The surface this binder covers is made mostly of loops, with a few helix and strand residues alongside. It offers prolines, aromatic rings and aliphatic side chains, interspersed with glutamates. It belongs to an HNH endonuclease from Caudoviricetes, and the binder is a nanobody of 116 residues.

Target sequence: MQEEWREIAEFPGYSVSNAGGVRNDDTGRIMARQVNGRGIVYVGVCKRGPDSLVVQHKRSVSVLVAQTFVPQPSEEFDTPIHLDGDRFNNDVTNILWRPRWFAIKYGQQFQQDGPSFNRPVQIIETEEVYESSWDAATKLGLLDREIAMSVMSRCYVWPIFQHFRLLDRK

Starting nanobody: EVQLVESGGGLVQAGGSLRLSCAASGSISRVIVMGWYRQAPGKQRVVVASIFSSGDTLYSNSVKGRFTISRDNAKNTVYLQMNSLKPEDTAVYYCWLQRISGPNYWGQGTQVTVSS

This is the structural model for those sequences.
């Protein structure tokens, strides 16, 4: 996929790419990525303040990518997640919007000891197959525990509103 | 490749109604969600409403009770019924969709102008 750059609406003169680069358009400089105490990858970007003075701001790279390239289903989906759990991977294919409460749980599941089901699962409605519950969780931005609950109890998996089943017949 | 074609925009008086349509064609199997964004002049695009293939809907707070999103799965078309329109609803309205996996798709947009 070819890298695409779009202007950041809040910071005129800066662009963000679908690969997570941030560029000063006037100088061509790629802004250095920094990490804060909470592990958030950010860049420094500048804009003119109310007094016509140039003011530096810190902005999360994942938020800049998500705001520019990723649709939100509703305004409560206000927190980007990294699908693979790698906060430095700000490629657009690795970022989705989720509510903050979900994003916290999503990040926490990367501490779990293996998938709930280490065999193929299928979305019943679309027939799409994944190699494990974890494979589905990390490709679709879902909670692995909720996929397991869907298999066992026939409930929908939020926020895609789909059902999962196991495919292995051994 | 997916193509989205919006229609139904226009000029309307405050308190009036419009119905937007968005027809999807191309590689449209496994569509999970369709929806509408809007962009007022000088502002960022913001979400308006979304509808999932299950029929579940989500609305922004600014349009709840006034706007209704619906879809016709046989025609792969999503509709936005906009009632009680206000001047602050003036924007370009964009249709979008997402399949279970793959890139997001956007329409070209349709202008809605609400006069006071």
């Amino acid at each position: 996929m070819q890298e695409e750059w779009r202007e950041i609406a809040e910071f005129p003169g800066y662009s963000v790419s679908n690969a997570g680069g941030v560029r000063n358009d006037d100088t061509g400089r790629i802004m250095a990525r920094q990490v804060n105490g909470r592990g958030i990858v950010y860049v420094g970007v500048c804009k003119r303040g109310p007094d016509s003075l140039v003011v530096q701001h810190k902005r999360s790279v994942s938020v800049l990518v998500a705001q520019t390239f990723v649709p939100q289903p509703s305004e409560e989906f206000d927190t980007p997640i990294h699908l693979d759990g790698d906060r430095f991977n700000n490629d657009v294919t690795n970022i989705l919007w989720r509510p903050r409460w979900f994003a916290i749980k999503y990040g926490q599941q990367f501490q779990q000891d293996g998938p709930s089901f280490n065999r193929p699962v299928q979305i019943i409605e679309t027939e799409e197959v994944y190699e494990s519950s974890w494979d589905a969780a990390t490709k679709l931005g879902l909670l692995d525990r909720e996929i397991a609950m869907s298999v066992m109890s026939r409930c929908y998996v939020w926020p895609i509103f789909q059902h999962f089943r196991l495919l292995d017949r051994k | 490749e997916v193509q989205l074609v919006e229609s139904g925009g226009g000029l309307v008086q405050a308190g009036g109604s419009l119905r937007l349509s968005c027809a999807a064609s191309g590689s449209i199997s496994r569509v999970i969600v369709m929806g509408w964004y809007r962009q007022a002049p000088g502002k960022q695009r913001v979400v308006v409403a979304s509808i999932f293939s299950s029929g579940d809907t989500l609305y922004s707070n600014s349009v709840k009770g006034r706007f209704t999103i619906s879809r016709d799965n046989a025609k792969n078309t999503v509709y936005l019924q906009m009632n009680s329109l206000k001047p602050e609803d003036t924007a370009v309205y964009y249709c979008w969709l997402q399949r279970i996996s793959g890139p997001n798709y956007w329409g070209q947009g349709t202008q809605v102008t609400v006069s006071s």

All structures and binding effects here are computed predictions, not experimental findings. Numbering runs sequentially along each chain, without an antibody scheme.

At the start, the nanobody's framework, CDR2 and CDR3 gather around the target loop from Pro71 to Glu75. CDR2 also covers target Phe161, CDR3 reaches target Leu140, and CDR1 forms a salt bridge with target Glu128.

## Mutant 1

Should S50L+L58Y bind the target worse than the starting design?

Yes, it is predicted to bind far worse, so the start remains the working design. In CDR2, Ser50 rests against target Pro73 and hydrogen bonds to its backbone, while Leu58 lies on target Pro73, Ser74 and Phe77. The mutant cannot be placed reliably. Leucine cannot make serine's side-chain hydrogen bond, a plausible cause, but the two edits are not separated here.

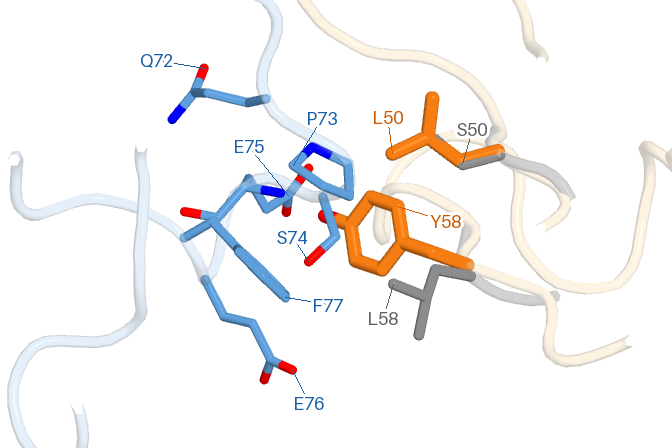
S50L+L58Y is overlaid on the earlier pose near target Pro73, Ser74 and Phe77, with old side chains gray, new ones orange and target residues blue. Throughout, dashed lines are the polar contacts of just the one model drawn; the description keeps to bonds found in a majority of the models.

## Mutant 2

Is S101G+N104A a better binder than the working design?

Yes, it is predicted to be better, and both edits are carried forward. In CDR3, position 101 has no lasting target contact as serine or glycine, and Ala104 sits against target Pro71 as asparagine does. The contacts do not explain the gain, though the smaller residues may let the loop settle more easily.

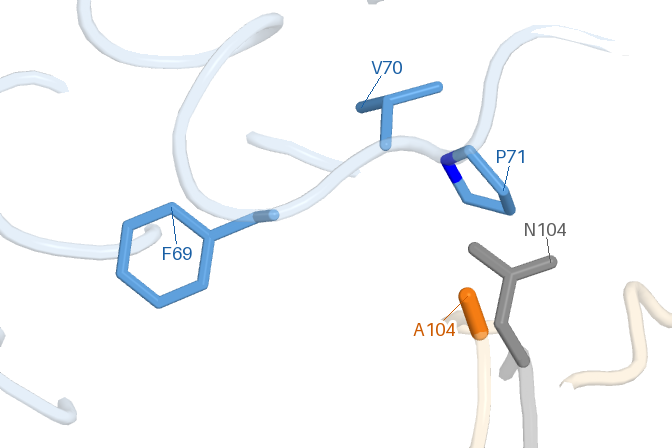
N104A is shown beside target Phe69, Val70 and Pro71.

## Mutant 3

Is S50P+D56N expected to enhance affinity, reduce it or leave it unchanged?

It sharply reduces predicted affinity and is dropped. Binder Ser50 bonds to the backbone of target Pro73, and binder Asp56 leans on target Phe161, but the mutant has no dependable pose. Proline removes the hydroxyl and constrains the backbone, making it the likelier culprit, although neither edit is isolated.

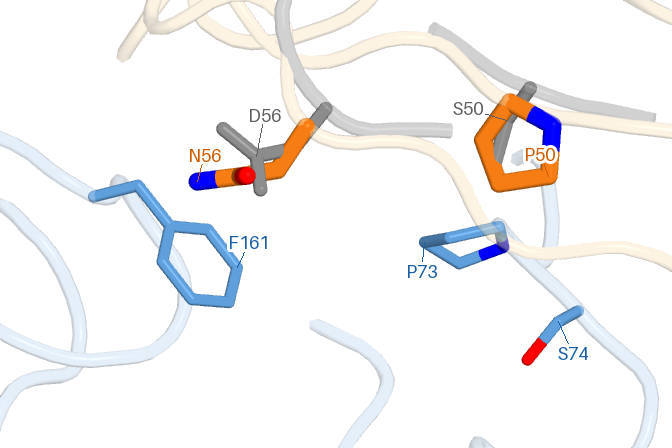
S50P+D56N is shown with target Pro73, Ser74 and Phe161.

## Mutant 4

Should we expect weaker binding from D56F+Y59R+A104T?

No, predicted binding is about the same, and the working design stays. Binder Phe56 and Thr104 keep their predecessors' contacts with target Phe161 and Pro71, respectively, and position 59 remains peripheral. Binder Ser54 and Ser60 gain hydrogen bonds to the target's Ile160 backbone and Glu75, while binder Ile32, Phe52 and Trp96 each lose some packing. These changes may cancel.

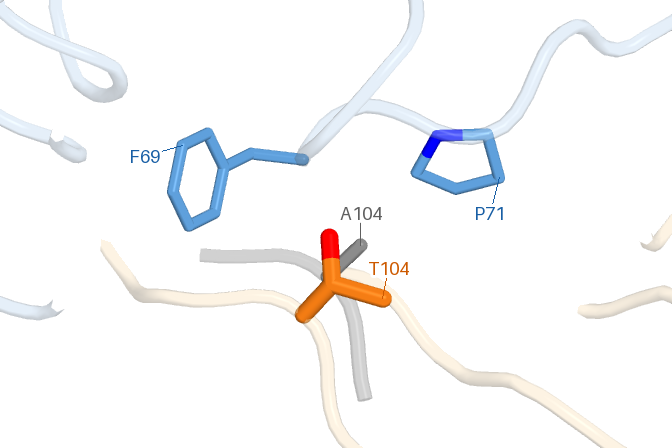
A104T appears next to target Phe69 and Pro71.

## Mutant 5

Does S54D+D56E+L58I improve on the working design?

No, it is modelled as a far poorer binder, with no trustworthy placement. Before the edits, binder Ser54 and Asp56 touch target Phe161, and binder Leu58 covers target Pro73, Ser74 and Phe77. Extra negative charge beside a nonpolar ring could be costly, as could the altered branching at 58.

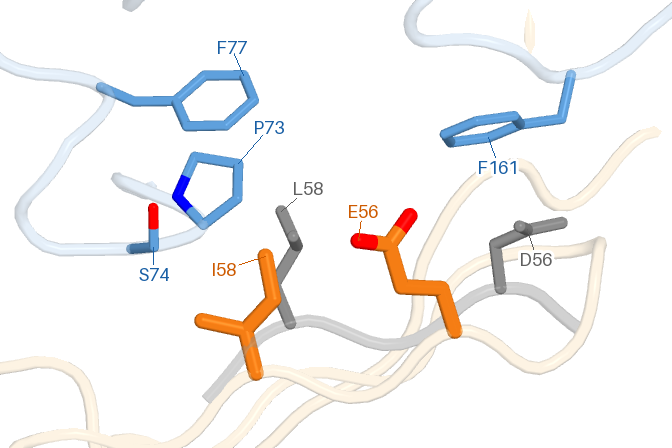
D56E+L58I is drawn with target Pro73, Phe77 and Phe161.

## Mutant 6

How should F52Y+S54A be classed: affinity-enhancing, affinity-reducing or neutral?

The prediction is affinity-reducing, so it is set aside. Binder Phe52 spans two target loops, touching Pro73 in one and Pro159 and Phe161 in the other. Tyrosine trades Pro73 for target Ile160, and binder Ala54 only grazes the Phe161 ring that serine lies against. Either loss could account for the decline.

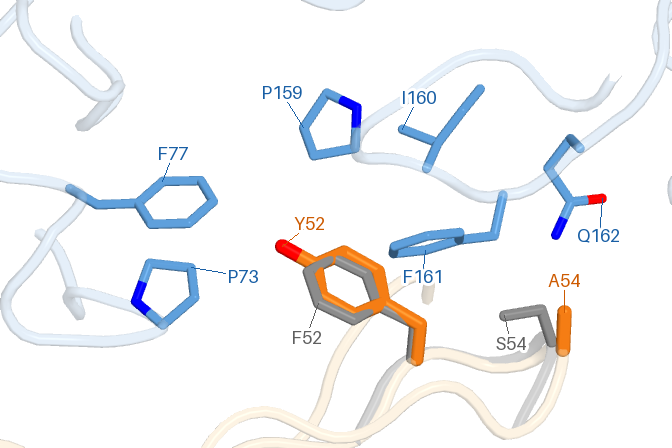
F52Y+S54A is shown among target Pro73, Pro159, Ile160 and Phe161.

## Mutant 7

Would F52V+P103R+A104L bind less well than the working design?

Yes, far less well in the prediction. In the working design, Phe52 bridges the two target loops, while CDR3's Pro103 and Ala104 meet target Met1 and Pro71. No convincing complex emerges for the mutant. Removing an aromatic ring while reshaping CDR3 may disturb both areas, and no single edit can be blamed.

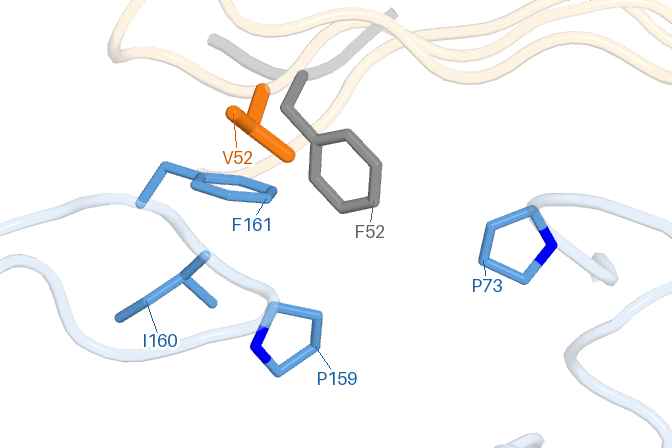
F52V appears with target Pro73, Pro159 and Phe161.

## Mutant 8

Is the F52V+S54W+D56M version the better binder?

No, it is predicted to be poorer. Binder Val52 merely brushes target Pro159 and Ile160. Binder Trp54 moves from target Phe161 to Glu125 and Gln162, while binder Met56 covers target Pro159 as well as Phe161. Among other losses, binder Ser53 no longer hydrogen bonds to target Gln162. The added bulk apparently fails to make up for what is lost.

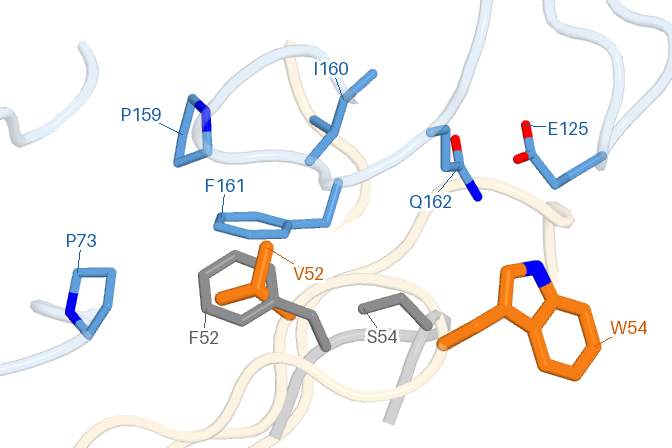
F52V+S54W is drawn near target Glu125, Pro159, Phe161 and Gln162.

## Mutant 9

Does S50K raise, lower or preserve affinity?

It greatly lowers predicted affinity, leaving no reliable pose. This single edit shows that position 50 matters in its own right. Serine fits against target Pro73 and bonds to its backbone, where a long, charged lysine probably has no room. A need for a small hydrogen-bonding residue would also fit the leucine and proline results.

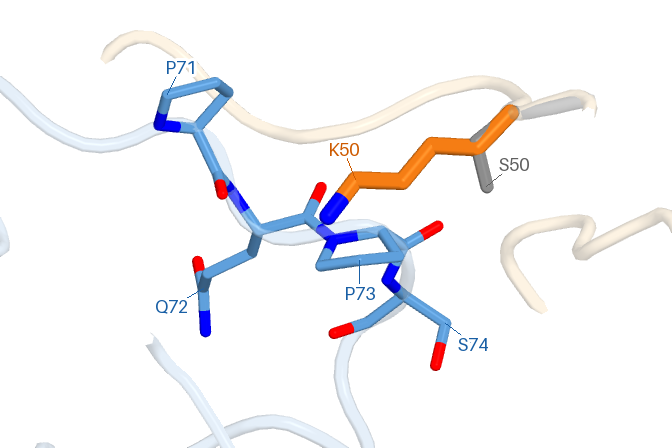
S50K is overlaid on the earlier pose beside target Pro71 through Ser74.

## Mutant 10

Should S54L+D56M+I100Y weaken binding?

No, computed binding is about level, and the edits are not kept. Binder Leu54 shifts from target Phe161 to Glu125 and Gln162, binder Met56 adds target Pro159, and CDR3's Tyr100 retains target Leu140. These contacts may offset two losses: the salt bridge from binder Arg30 to target Glu128, and the packing of binder Ile32 against target Ile160.

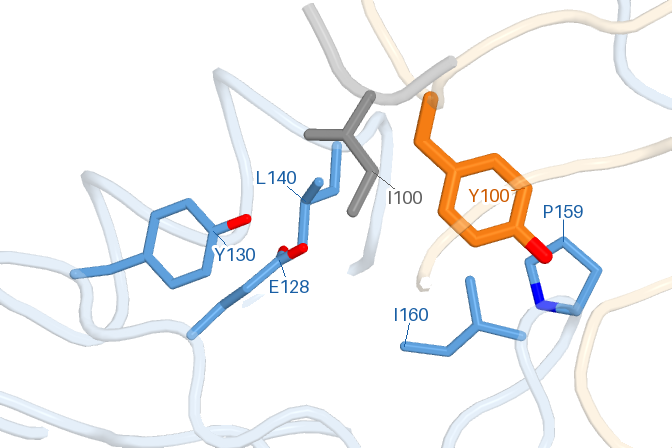
I100Y is shown with target Tyr130, Leu140 and Ile160.

## Mutant 11

Does I32R make a better binder?

No, it makes a far poorer one by prediction. In CDR1, Ile32 lies against target Ile160, whereas arginine forms a salt bridge with target Glu128. Binder Arg30 loses that partner, and binder Trp96 loses target Pro73. Similar losses occur in neutral mutants, so they do not explain the size of the drop. Placing a charge beside a hydrophobic patch may be the larger cost.

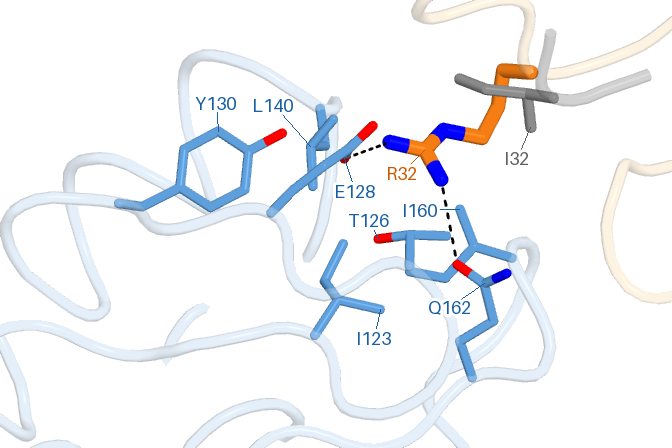
I32R appears among target Glu128, Leu140 and Ile160.

## Mutant 12

Is F52N affinity-enhancing, affinity-reducing or neutral?

It is strongly affinity-reducing in the model, and its position on the target is uncertain. Binder Phe52 offers a broad nonpolar face to target Pro73, Pro159 and Phe161, which a small polar amide cannot supply. Together with the tyrosine and valine mutants, this suggests a preference for a large, wholly nonpolar ring.

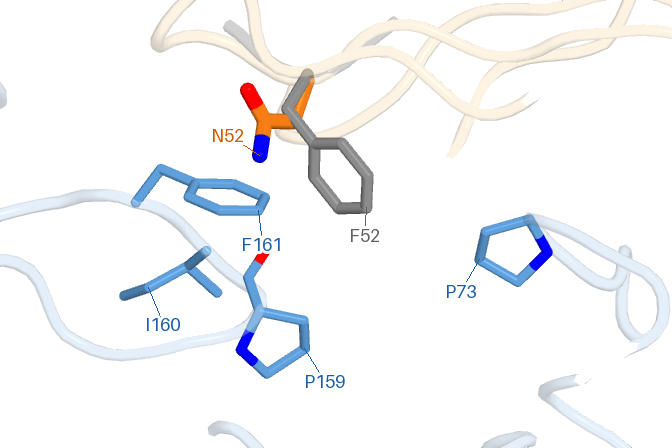
F52N is overlaid on the earlier pose near target Pro73, Pro159 and Phe161.

## Mutant 13

Should Q98H bind worse than the working design?

No, it is predicted to bind better, and it joins the working design. In CDR3, Gln98 only skims target Val70, Pro71 and Leu96, whereas histidine settles against Pro71. Binder Ile100 also gains target Leu96. Flat rings often pair well with proline, which may outweigh the loss of binder Arg30's salt bridge and binder Ile32's contact with target Ile160.

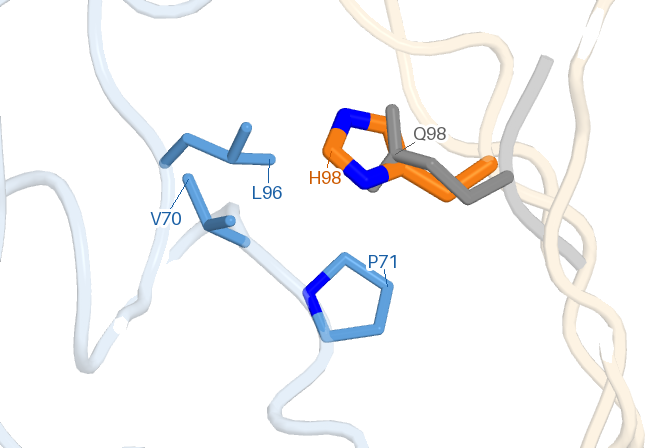
Q98H is drawn beside target Val70, Pro71 and Leu96.

## Mutant 14

Is S29L+H98R an improvement on the working design?

No, it is expected to bind more poorly. Binder Arg98 gives up histidine's packing against target Pro71, and CDR1's Leu29 loses serine's faint contact with target Thr126 and Glu128. Packing shifts elsewhere too, with binder Ile100 exchanging target Leu96 for Ile123. Losing the histidine ring is the likelier cause, though the edits come together.

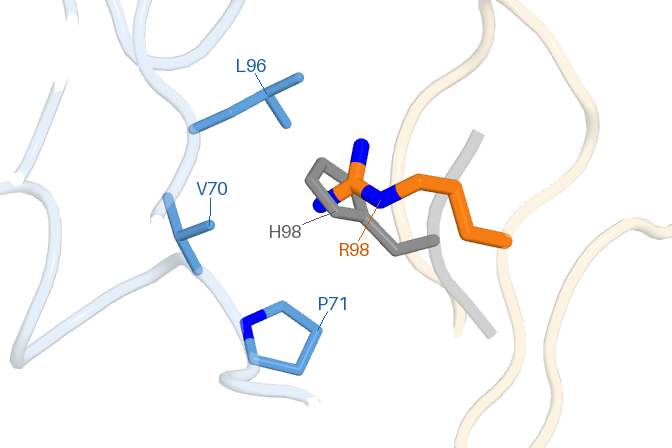
H98R is shown with target Val70, Pro71 and Leu96.

## Mutant 15

Does L58I strengthen binding, weaken it or make no difference?

It weakens predicted binding, so leucine stays. Binder Leu58 reaches target Pro73, Ser74 and Phe77, but isoleucine misses Pro73. The two side chains are equal in size and both hydrophobic, so shape is the probable explanation: isoleucine branches closer to the backbone.

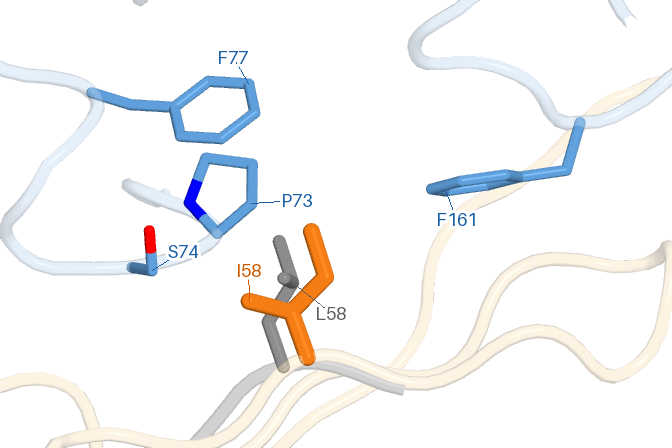
L58I appears beside target Pro73, Ser74 and Phe77.

## Mutant 16

Would S29F+D56N+G102N be a weaker binder than the working design?

No, it is predicted to be stronger, and all three edits are carried forward. Their own contacts hardly change: binder Phe29 grazes target Thr126 and Glu128, binder Asn56 rests on target Phe161, and binder Asn102 brushes target Thr93. Nearby, binder Ser54 gains a hydrogen bond to the backbone of target Ile160 and binder Pro103 meets Thr93, while binder Phe52 loses Phe161. Removing a charge beside that ring may help, but the credit cannot be divided.

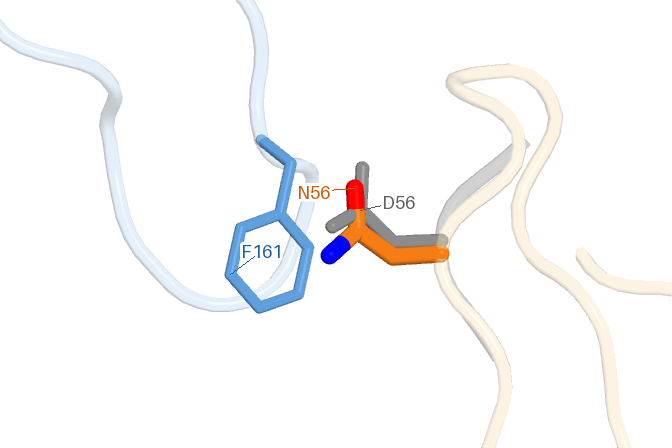
D56N is shown against target Phe161.

## Mutant 17

Does L58Y give a better binder?

No, the two are predicted to be on par, and leucine is retained. Binder Tyr58 keeps target Pro73 and Phe77, loses Ser74 and hydrogen bonds to target Trp158. Binder Phe52 and Asn61 also gain contacts, without net benefit. Tyrosine may be tolerated because, unlike isoleucine, it still reaches Pro73. This also points to S50L as the trouble in the first mutant.

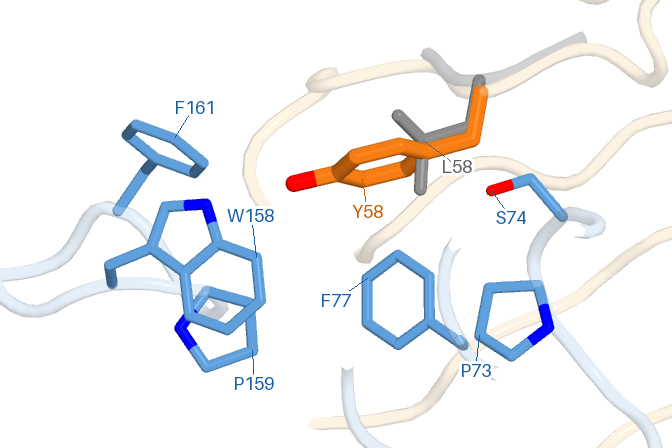
L58Y is drawn with target Pro73, Phe77 and Trp158.

## Mutant 18

Where does I100L+N102Y fall: affinity-enhancing, affinity-reducing or neutral?

It is predicted to reduce affinity greatly and is dropped. Binder Ile100 touches target Leu83, Leu96 and Leu140, but leucine keeps only Leu140. Binder Tyr102 has no stable contact, and binder His98 and Pro103 lose target Pro71 and Thr93. Much of CDR3 seems to loosen. Since tyrosine at 100 appears in an earlier neutral mutant, isoleucine cannot be called essential, and either edit may be responsible.

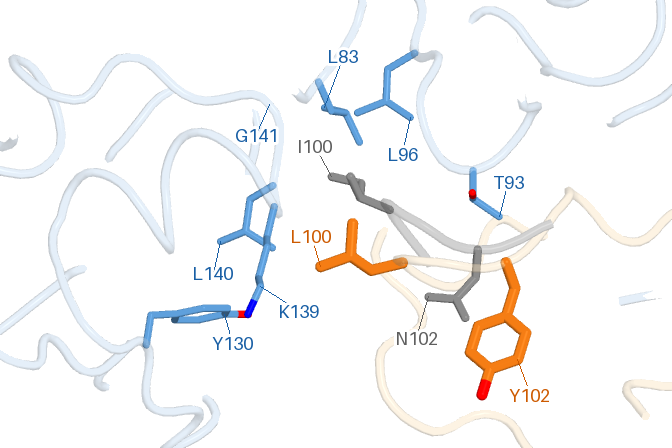
I100L+N102Y is shown near target Leu83, Thr93, Leu96 and Leu140.

## What the target wants

The best design overall is mutant 16, which carries S29F+D56N+Q98H+S101G+G102N+N104A. It is predicted to bind far better than the start, with a confidently modelled interface.

Final nanobody: EVQLVESGGGLVQAGGSLRLSCAASGSIFRVIVMGWYRQAPGKQRVVVASIFSSGNTLYSNSVKGRFTISRDNAKNTVYLQMNSLKPEDTAVYYCWLHRIGNPAYWGQGTQVTVSS

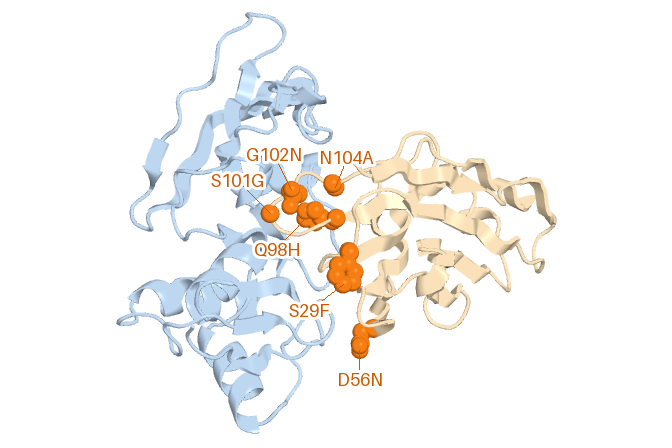
The final complex shows the target in pale blue and the binder in pale orange, with side chains that differ from the start as orange spheres.

The predictions favor a binder that closely surrounds the target's loop prolines. Target Pro71 is met by the rings of binder Tyr37, Trp96, His98 and Trp106, along with Ala104, and histidine at 98 is the one gain traced to a single edit. Target Pro73 is met by binder Val47, a small hydrogen-bonding serine at 50, and a side chain with enough reach at 58, either leucine or tyrosine.

Along target Pro159 to Gln162, the predictions favor phenylalanine at binder position 52, with Ser53 and Ser54 supplying hydrogen bonds in the best design. Position 56 is more permissive, and neutral asparagine is part of a favorable combination. In CDR3, hydrophobic Ile100 covers the target's leucine patch, and small residues at 101 and 104 help as a pair.

The predictions argue against lysine at binder position 50, asparagine at 52, arginine at 32 and isoleucine at 58. Combined edits also cast doubt on leucine or proline at 50, tyrosine or valine at 52, added negative charge near target Phe161, arginine at 98, and I100L+N102Y. A new salt bridge or hydrogen bond does not by itself ensure better predicted binding, and a close fit to this surface appears to count for more.